Designing a minibinder against an ester cyclase: a review of the interface

The binder covers one face of the target ester cyclase, made of neighbouring strands edged by loops. It mixes greasy and aromatic patches with positive charges and a few polar spots. The binder is a 65-residue minibinder that lays two helices across this face. Every structure and every change in binding described here comes from a structure prediction model's view of the interface; nothing was measured in the lab.

Target, ester cyclase: MQTLNDIYLAYLDSLNHQAFDELGTFVDDNVEHNGRPFGLSGYRDMLVKDFADIPDLRFEAEILVSDATRLAARLFFDCTPKSIFMDLPVNGRRVQFCEHVFYDFEQAKIRRVWSVLDKVAIERQLG

Starting design, the first working design: MEEEEEKEKERKEAIEFLEEAIKEFEEEIKEQKGYFSKEQIQQMKEMIDFLKNALKKLEKEEEEE

Co-folded model of the target and the binder:
Amino acid sequence: MQTLNDIYLAYLDSLNHQAFDELGTFVDDNVEHNGRPFGLSGYRDMLVKDFADIPDLRFEAEILVSDATRLAARLFFDCTPKSIFMDLPVNGRRVQFCEHVFYDFEQAKIRRVWSVLDKVAIERQLG
Amino acid sequence: MEEEEEKEKERKEAIEFLEEAIKEFEEEIKEQKGYFSKEQIQQMKEMIDFLKNALKKLEKEEEEE
Repeated sequence: MQTLNDIYLAYLDSLNHQAFDELGTFVDDNVEHNGRPFGLSGYRDMLVKDFADIPDLRFEAEILVSDATRLAARLFFDCTPKSIFMDLPVNGRRVQFCEHVFYDFEQAKIRRVWSVLDKVAIERQLG
Repeated sequence: MEEEEEKEKERKEAIEFLEEAIKEFEEEIKEQKGYFSKEQIQQMKEMIDFLKNALKKLEKEEEEE
């Protein structure tokens, strides 16, 4: 039987290949993001925009902790936002930052996501 | 570097991550109490419980080694 870690790593791989037509394999139709009811289409739209804003975006998991239905991750990013990112004028500079992200799964699909990005780390790099 | 040393480093990093995550969630509930529904607060508390249980499990493994 696949572990939740295995499912999540397959999900990240699909994001890194921008296989968004297959997103419903990993994400519930009624997914919520930071308390908001994005739904599958809204969640897909968010990811499409993220890759448009950051063409070299790549999801890399540094730490994974999970049980049967919940997963917490620290993700590492090393990428080059084209212009404004998190209200910061990154403007094509390469930055490194982490995300702490937390998931509820239902029926082996992502149902709820809470995300915290380290904006301060980016601010320090912009100087 | 021995495999056991790498496992110990990874466990300590996971413990630190979980401690930070619990603090982040507890602070979010306090700061945003008026914005979240009762159902949303319960879901966040369940996430905190998951994080605390995971932390306890890793700390127990550390003691046994």

On the target, I63, V65, A72 and A73 form a greasy area with R70 and R74 close by, while F102, W114 and V116 form a second one beside H100 and R112. Loop residues E32, N34, G35 and D67 add polar edges. In the starting model, binder helix 1 brings F17, L18, A21, E24 and F25 to this face, and helix 2 brings Q40, Q43, M44, E46, M47, F50 and L51.

1. The first variant carries M44I, F50W and A54S, all on helix 2, and its predicted affinity is lower than the starting design's. I44 still rests on the target's W114, as M44 did, and S54 stays at the margin of V65, as A54 did. W50 keeps F50's contacts with V65, S66, D67, R70 and L71, and adds F102 and an H-bond to D67. Elsewhere, Q43 loses its H-bond to R112. The contacts do not explain the drop, and the starting design remains the working design.

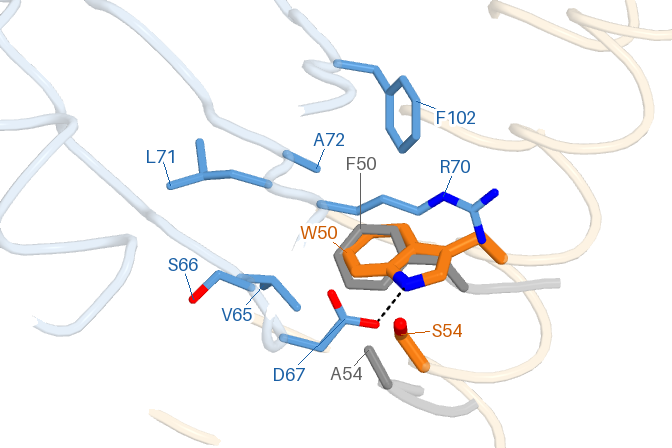
Close-up of F50W and A54S near target residues V65, S66, D67, R70, L71, A72 and F102, with old side chains gray, new ones orange and the target blue. In every panel, a dashed line is a polar contact in that particular model; a bond that most other predictions lack is treated as absent in the text.

2. This variant pairs A14Q on helix 1 with F50W on helix 2. Predicted affinity is higher, and both edits are carried forward. A14 only grazes the target's I63, whereas Q14 lies against I63 and V65 and its side chain H-bonds to the backbone of L64. W50 again gains F102 and an H-bond to D67, this time without touching L71. Tryptophan can pair a large greasy surface with one polar group, which probably suits a spot between V65 and D67. The two edits arrive together, so their shares cannot be separated.

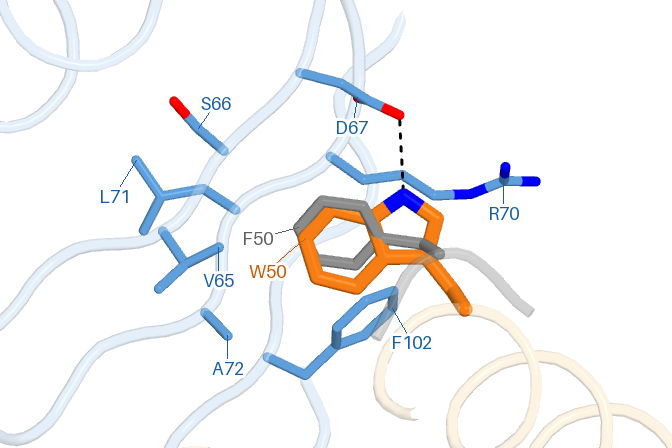
Close-up of F50W beside target residues V65, S66, D67, R70, L71, A72 and F102.

3. Next come F17E and F25H, both on helix 1, and predicted affinity is much lower; the working design stays as it was. F17 sits among the target's I63, V65, A72, A73, R74 and H100. E17 keeps only I63 and R74, with a salt bridge to R74. H25 retains W114 and V116 and adds contacts with H100 and F102, plus H-bonds to the backbone of H100 and W114. A likely reason is that one salt bridge does not repay putting a charge where a greasy ring was, though H25 may share the blame.

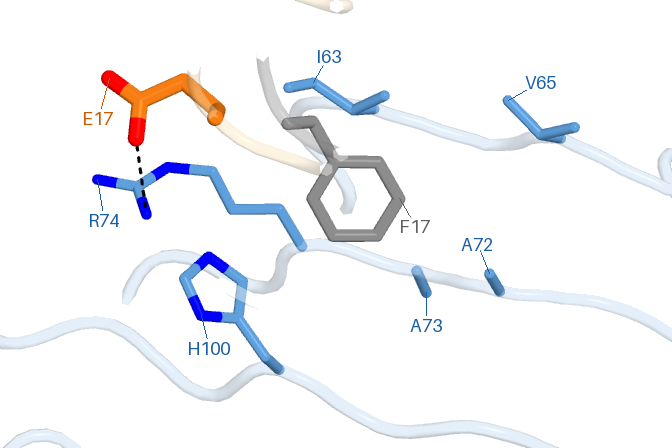
Close-up of F17E among target residues I63, V65, A72, A73, R74 and H100.

4. The edits here are E13A and F25L on helix 1 and M47I on helix 2. Predicted affinity is higher, and all three join the working design. Position 13 is marginal to I63 before and after. L25 leaves W114 and V116 for F102, while I47 holds the same F102 and W114 surface that M47 did. Nearby, A21 regains F102, W50 trades F102 for L71, and Q40's side chain H-bonds to the backbone of N34 instead of G35. These are modest rearrangements, and they do not show which edit matters most.

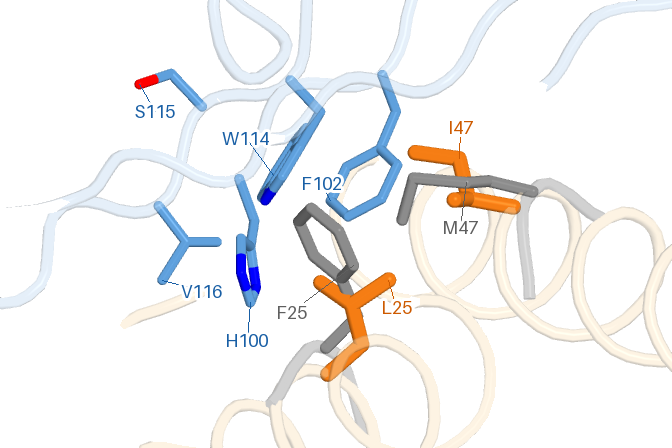
Close-up of F25L and M47I near target residues H100, F102, W114, S115 and V116.

5. This variant makes E20Y and E24N on helix 1 and W50F on helix 2; predicted affinity is lower, and none of the three is kept. E20 forms a salt bridge with the target's R74, which Y20 gives up for contact with H100. E24 H-bonds to H100 and also touches V116, but N24 has no steady contact. F50 keeps D67, R70, L71 and A72 while losing V65, S66 and the H-bond to D67. The lost charge pairing and H-bonds plausibly add up, without showing which loss counts most.

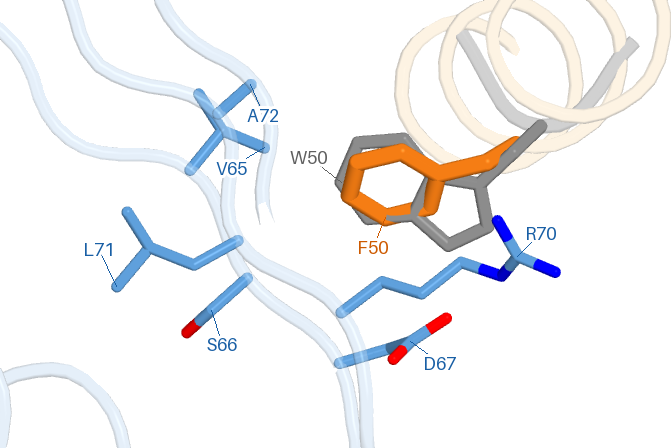
Close-up of W50F beside target residues V65, S66, D67, R70, L71 and A72.

6. L25G and E28Q, both on helix 1, are tried together. Predicted affinity is lower, so the working design is unchanged. L25 lies against the target's F102, and G25 has no side chain to reach it. Position 28 stays at the edge of V116 either way. The lost greasy contact at 25 is the likelier cause, although glycine also tends to loosen a helix.

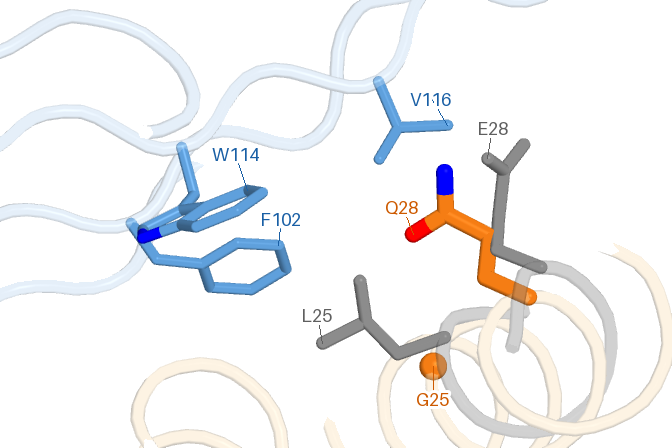
Close-up of L25G and E28Q near target residues F102, W114 and V116.

7. Here A21Y on helix 1 meets Q43W on helix 2, and predicted affinity is much lower; neither edit is retained. A21 is a small residue against the target's F102. Y21 instead touches I63 and H-bonds to H100. W43 keeps W114 and adds F102 and V113, yet E24 loses V116 and L51 loses F102. Two bulky residues probably crowd a closely packed interface, so the new contacts come at the expense of old ones.

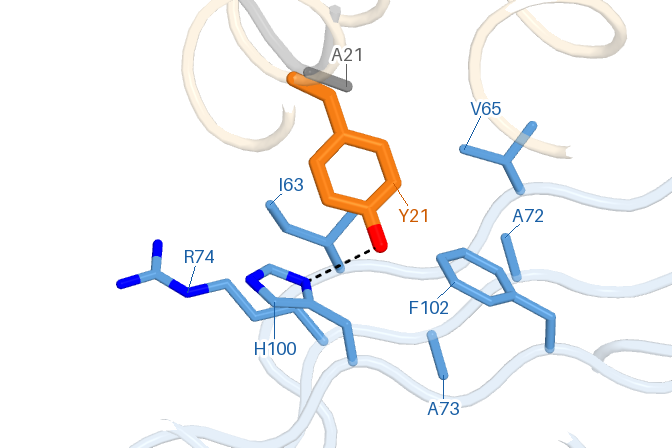
Close-up of A21Y, with the old binder laid onto the new pose, near target residues I63, V65, A72, A73, R74, H100 and F102.

8. With E20K and E24W on helix 1, predicted affinity is much lower, and the working design stands. E20's salt bridge with the target's R74 is replaced by K20, a positive charge close to another positive charge. W24 still covers H100 and V116 and reaches D118, but it lacks E24's H-bond to H100. Charge repulsion at position 20 is a plain candidate for the loss, though W24 could contribute.

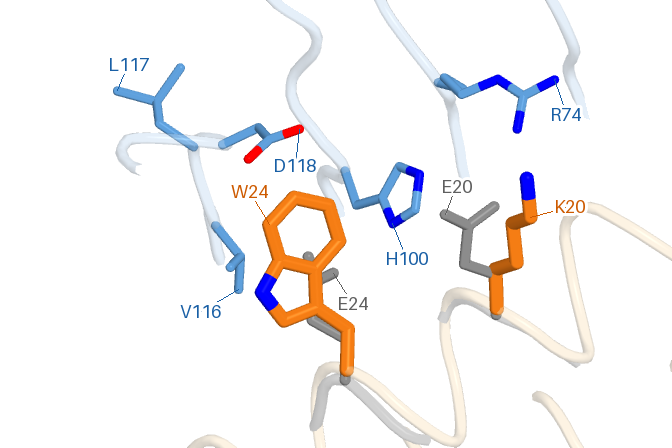
Close-up of E20K and E24W near target residues R74, H100, V116, L117 and D118.

9. Helix 1 now takes F17L and L18M, neighbouring edits that stay greasy. Predicted affinity is much lower, and the working design keeps F17 and L18. There, F17 fills the area around the target's I63, V65, A72, A73, R74 and H100, while L18 rests on V65. For the variant, the model does not settle on a trustworthy placement, so its new contacts cannot be read. Leucine is smaller than phenylalanine and has no ring, which may leave this area underfilled, but L18M is not tested apart.

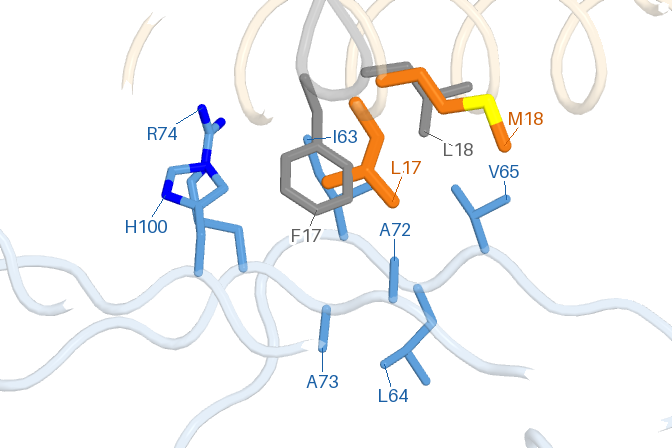
Close-up of F17L and L18M near target residues I63, L64, V65, A72, A73, R74 and H100.

10. A21S on helix 1 is combined with M44I on helix 2, and predicted affinity is essentially unchanged; the working design is not replaced. S21 still meets the target's F102, and I44 still meets W114. Serine is nearly as small as alanine, and isoleucine is greasy like methionine, which fits the level result.

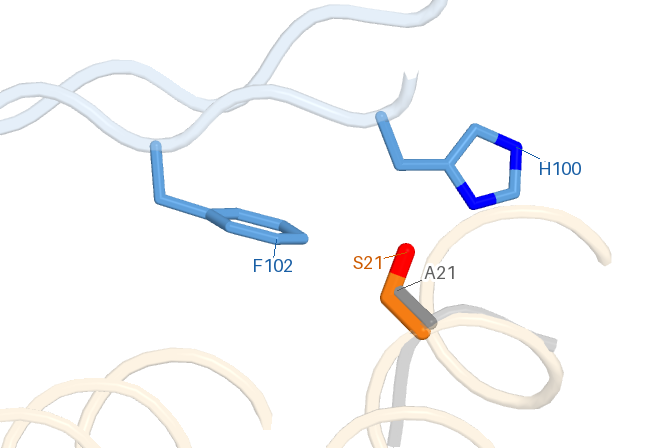
Close-up of A21S beside target residues H100 and F102.

11. A21D on helix 1 and I47Q on helix 2 make up this variant. Predicted affinity is much lower, and both edits are dropped. D21 exchanges A21's contact with the target's F102 for an H-bond to H100. Q47 keeps F102 but loses W114, and E24 no longer touches V116. Placing a charge and a polar group against aromatic surface is a reasonable explanation, with the two effects unseparated.

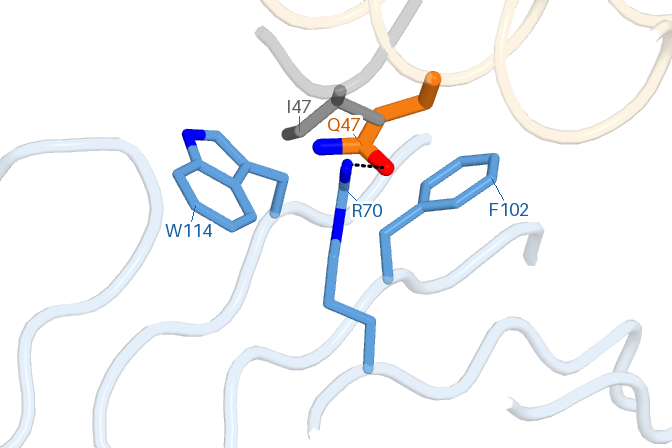
Close-up of I47Q near target residues R70, F102 and W114.

12. Two glutamates on helix 1 change in E24L and E28Q; predicted affinity is about the same, and the working design is kept. L24 holds the target's H100 and V116 but cannot make E24's side-chain H-bond. E20 now H-bonds to H100, and Q28 H-bonds to W114. These new polar contacts may offset the one lost.

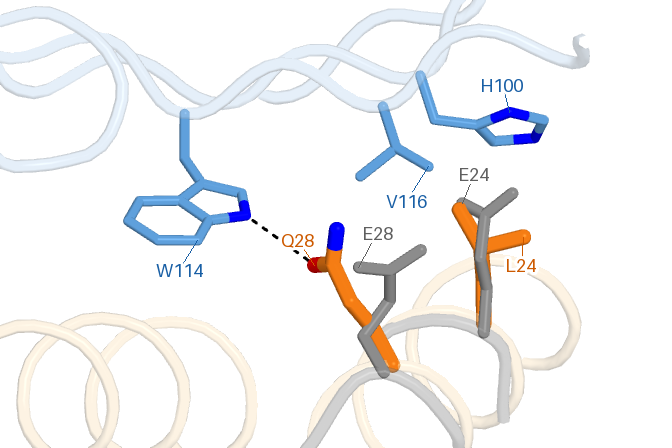
Close-up of E24L and E28Q near target residues H100, W114 and V116.

13. E2T, near the start of helix 1, accompanies Q43L on helix 2. Predicted affinity barely moves, and neither edit is adopted. Position 2 has no steady target contact before or after. Both Q43 and L43 lie against the target's W114, a surface that can plausibly accept either side chain.

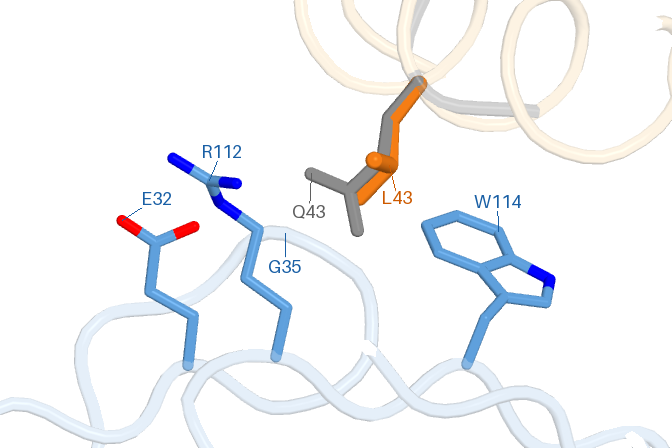
Close-up of Q43L near target residues E32, G35, R112 and W114.

14. This variant joins A21S to E27G, both on helix 1, and predicted affinity is again about level; the working design remains. S21 keeps the target's F102, and position 27 makes no steady contact with either residue. Q43 gains an H-bond to E32 and E46 a salt bridge with R70, yet neither brings a visible benefit, and the contacts do not say why.

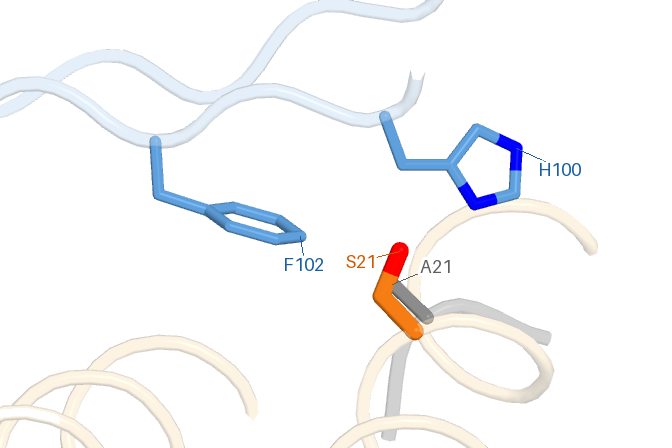
Close-up of A21S with E27G also present, showing target residues H100 and F102.

15. A21S returns, now with K33A in the loop between the helices. Predicted affinity is about the same, so nothing is carried forward. S21 stays on the target's F102, and position 33 lacks steady contact before and after. Q43 again H-bonds to E32. Removing a lysine that does not touch the target would be expected to matter little.

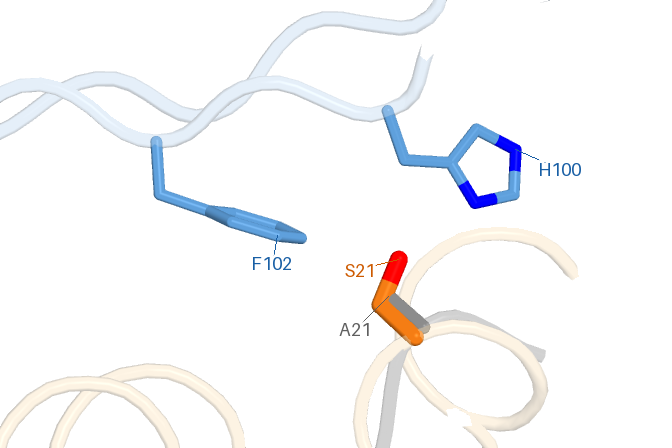
Close-up of A21S with K33A also present, showing target residues H100 and F102.

16. The edits are E24L on helix 1 and A54S on helix 2, and predicted affinity is practically unchanged; the working design is left alone. L24 keeps the target's H100 and V116 without E24's H-bond, while E20 gains one to H100. S54 remains at the margin of V65, like A54. The replacement H-bond may balance the lost one.

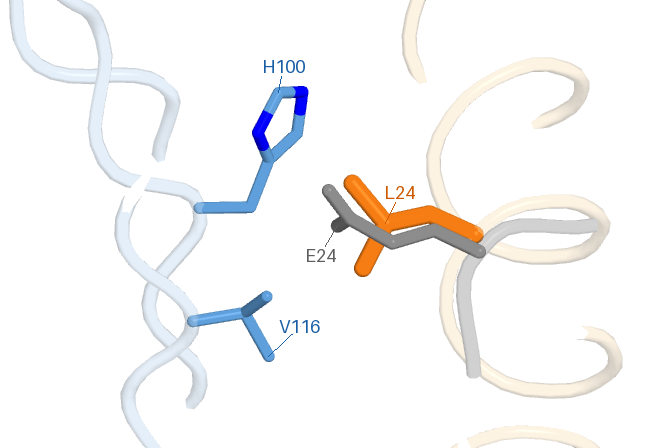
Close-up of E24L beside target residues H100 and V116.

The best design overall is the one reached with E13A, F25L and M47I, added to A14Q and F50W. Its predicted affinity is far higher than the starting design's, and its interface is modelled with confidence.

Final design: MEEEEEKEKERKAQIEFLEEAIKELEEEIKEQKGYFSKEQIQQMKEIIDWLKNALKKLEKEEEEE

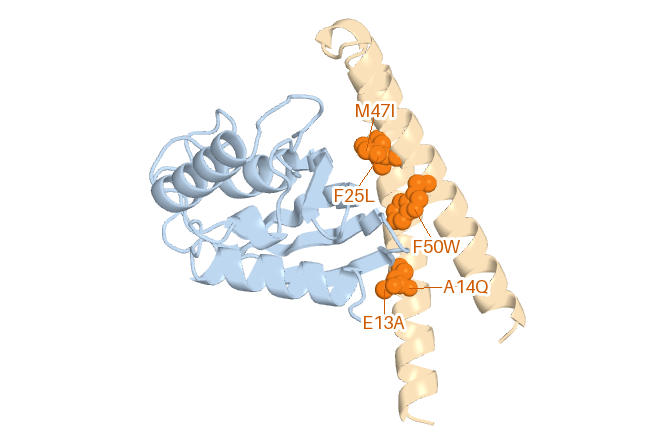
The whole final complex, target pale blue and binder pale orange, with side chains that differ from the start shown as orange spheres.

What this target seems to want, by these predictions, is a greasy core with well-placed charges around it. Position 17 favors phenylalanine against I63, V65, A72 and A73: glutamate and leucine there both belong to variants with large predicted losses, each alongside another edit. L18, on V65, is best kept until it is tested alone. Position 25 favors leucine facing F102, and glycine is a poor choice. Position 47 favors a greasy side chain against F102 and W114, with glutamine a doubtful one. At position 50, tryptophan is the favored choice for V65, R70 and D67, though it also appears in a variant that loses ground. Q14, by the backbone of L64, comes in with a gain but is never isolated.

Around that core, position 20 favors a negative charge facing R74, and lysine is the swap to avoid. Position 21 favors alanine or serine beside F102; tyrosine and aspartate appear only in variants with large losses. Position 24 accepts glutamate or leucine near H100 and V116, while position 43 accepts glutamine or leucine on W114, with tryptophan a risk at both. M44 can apparently become isoleucine in the final background. Positions without steady target contact, such as 2, 27 and 33, offer little predicted gain from the edits tried, so new effort is better spent on the core.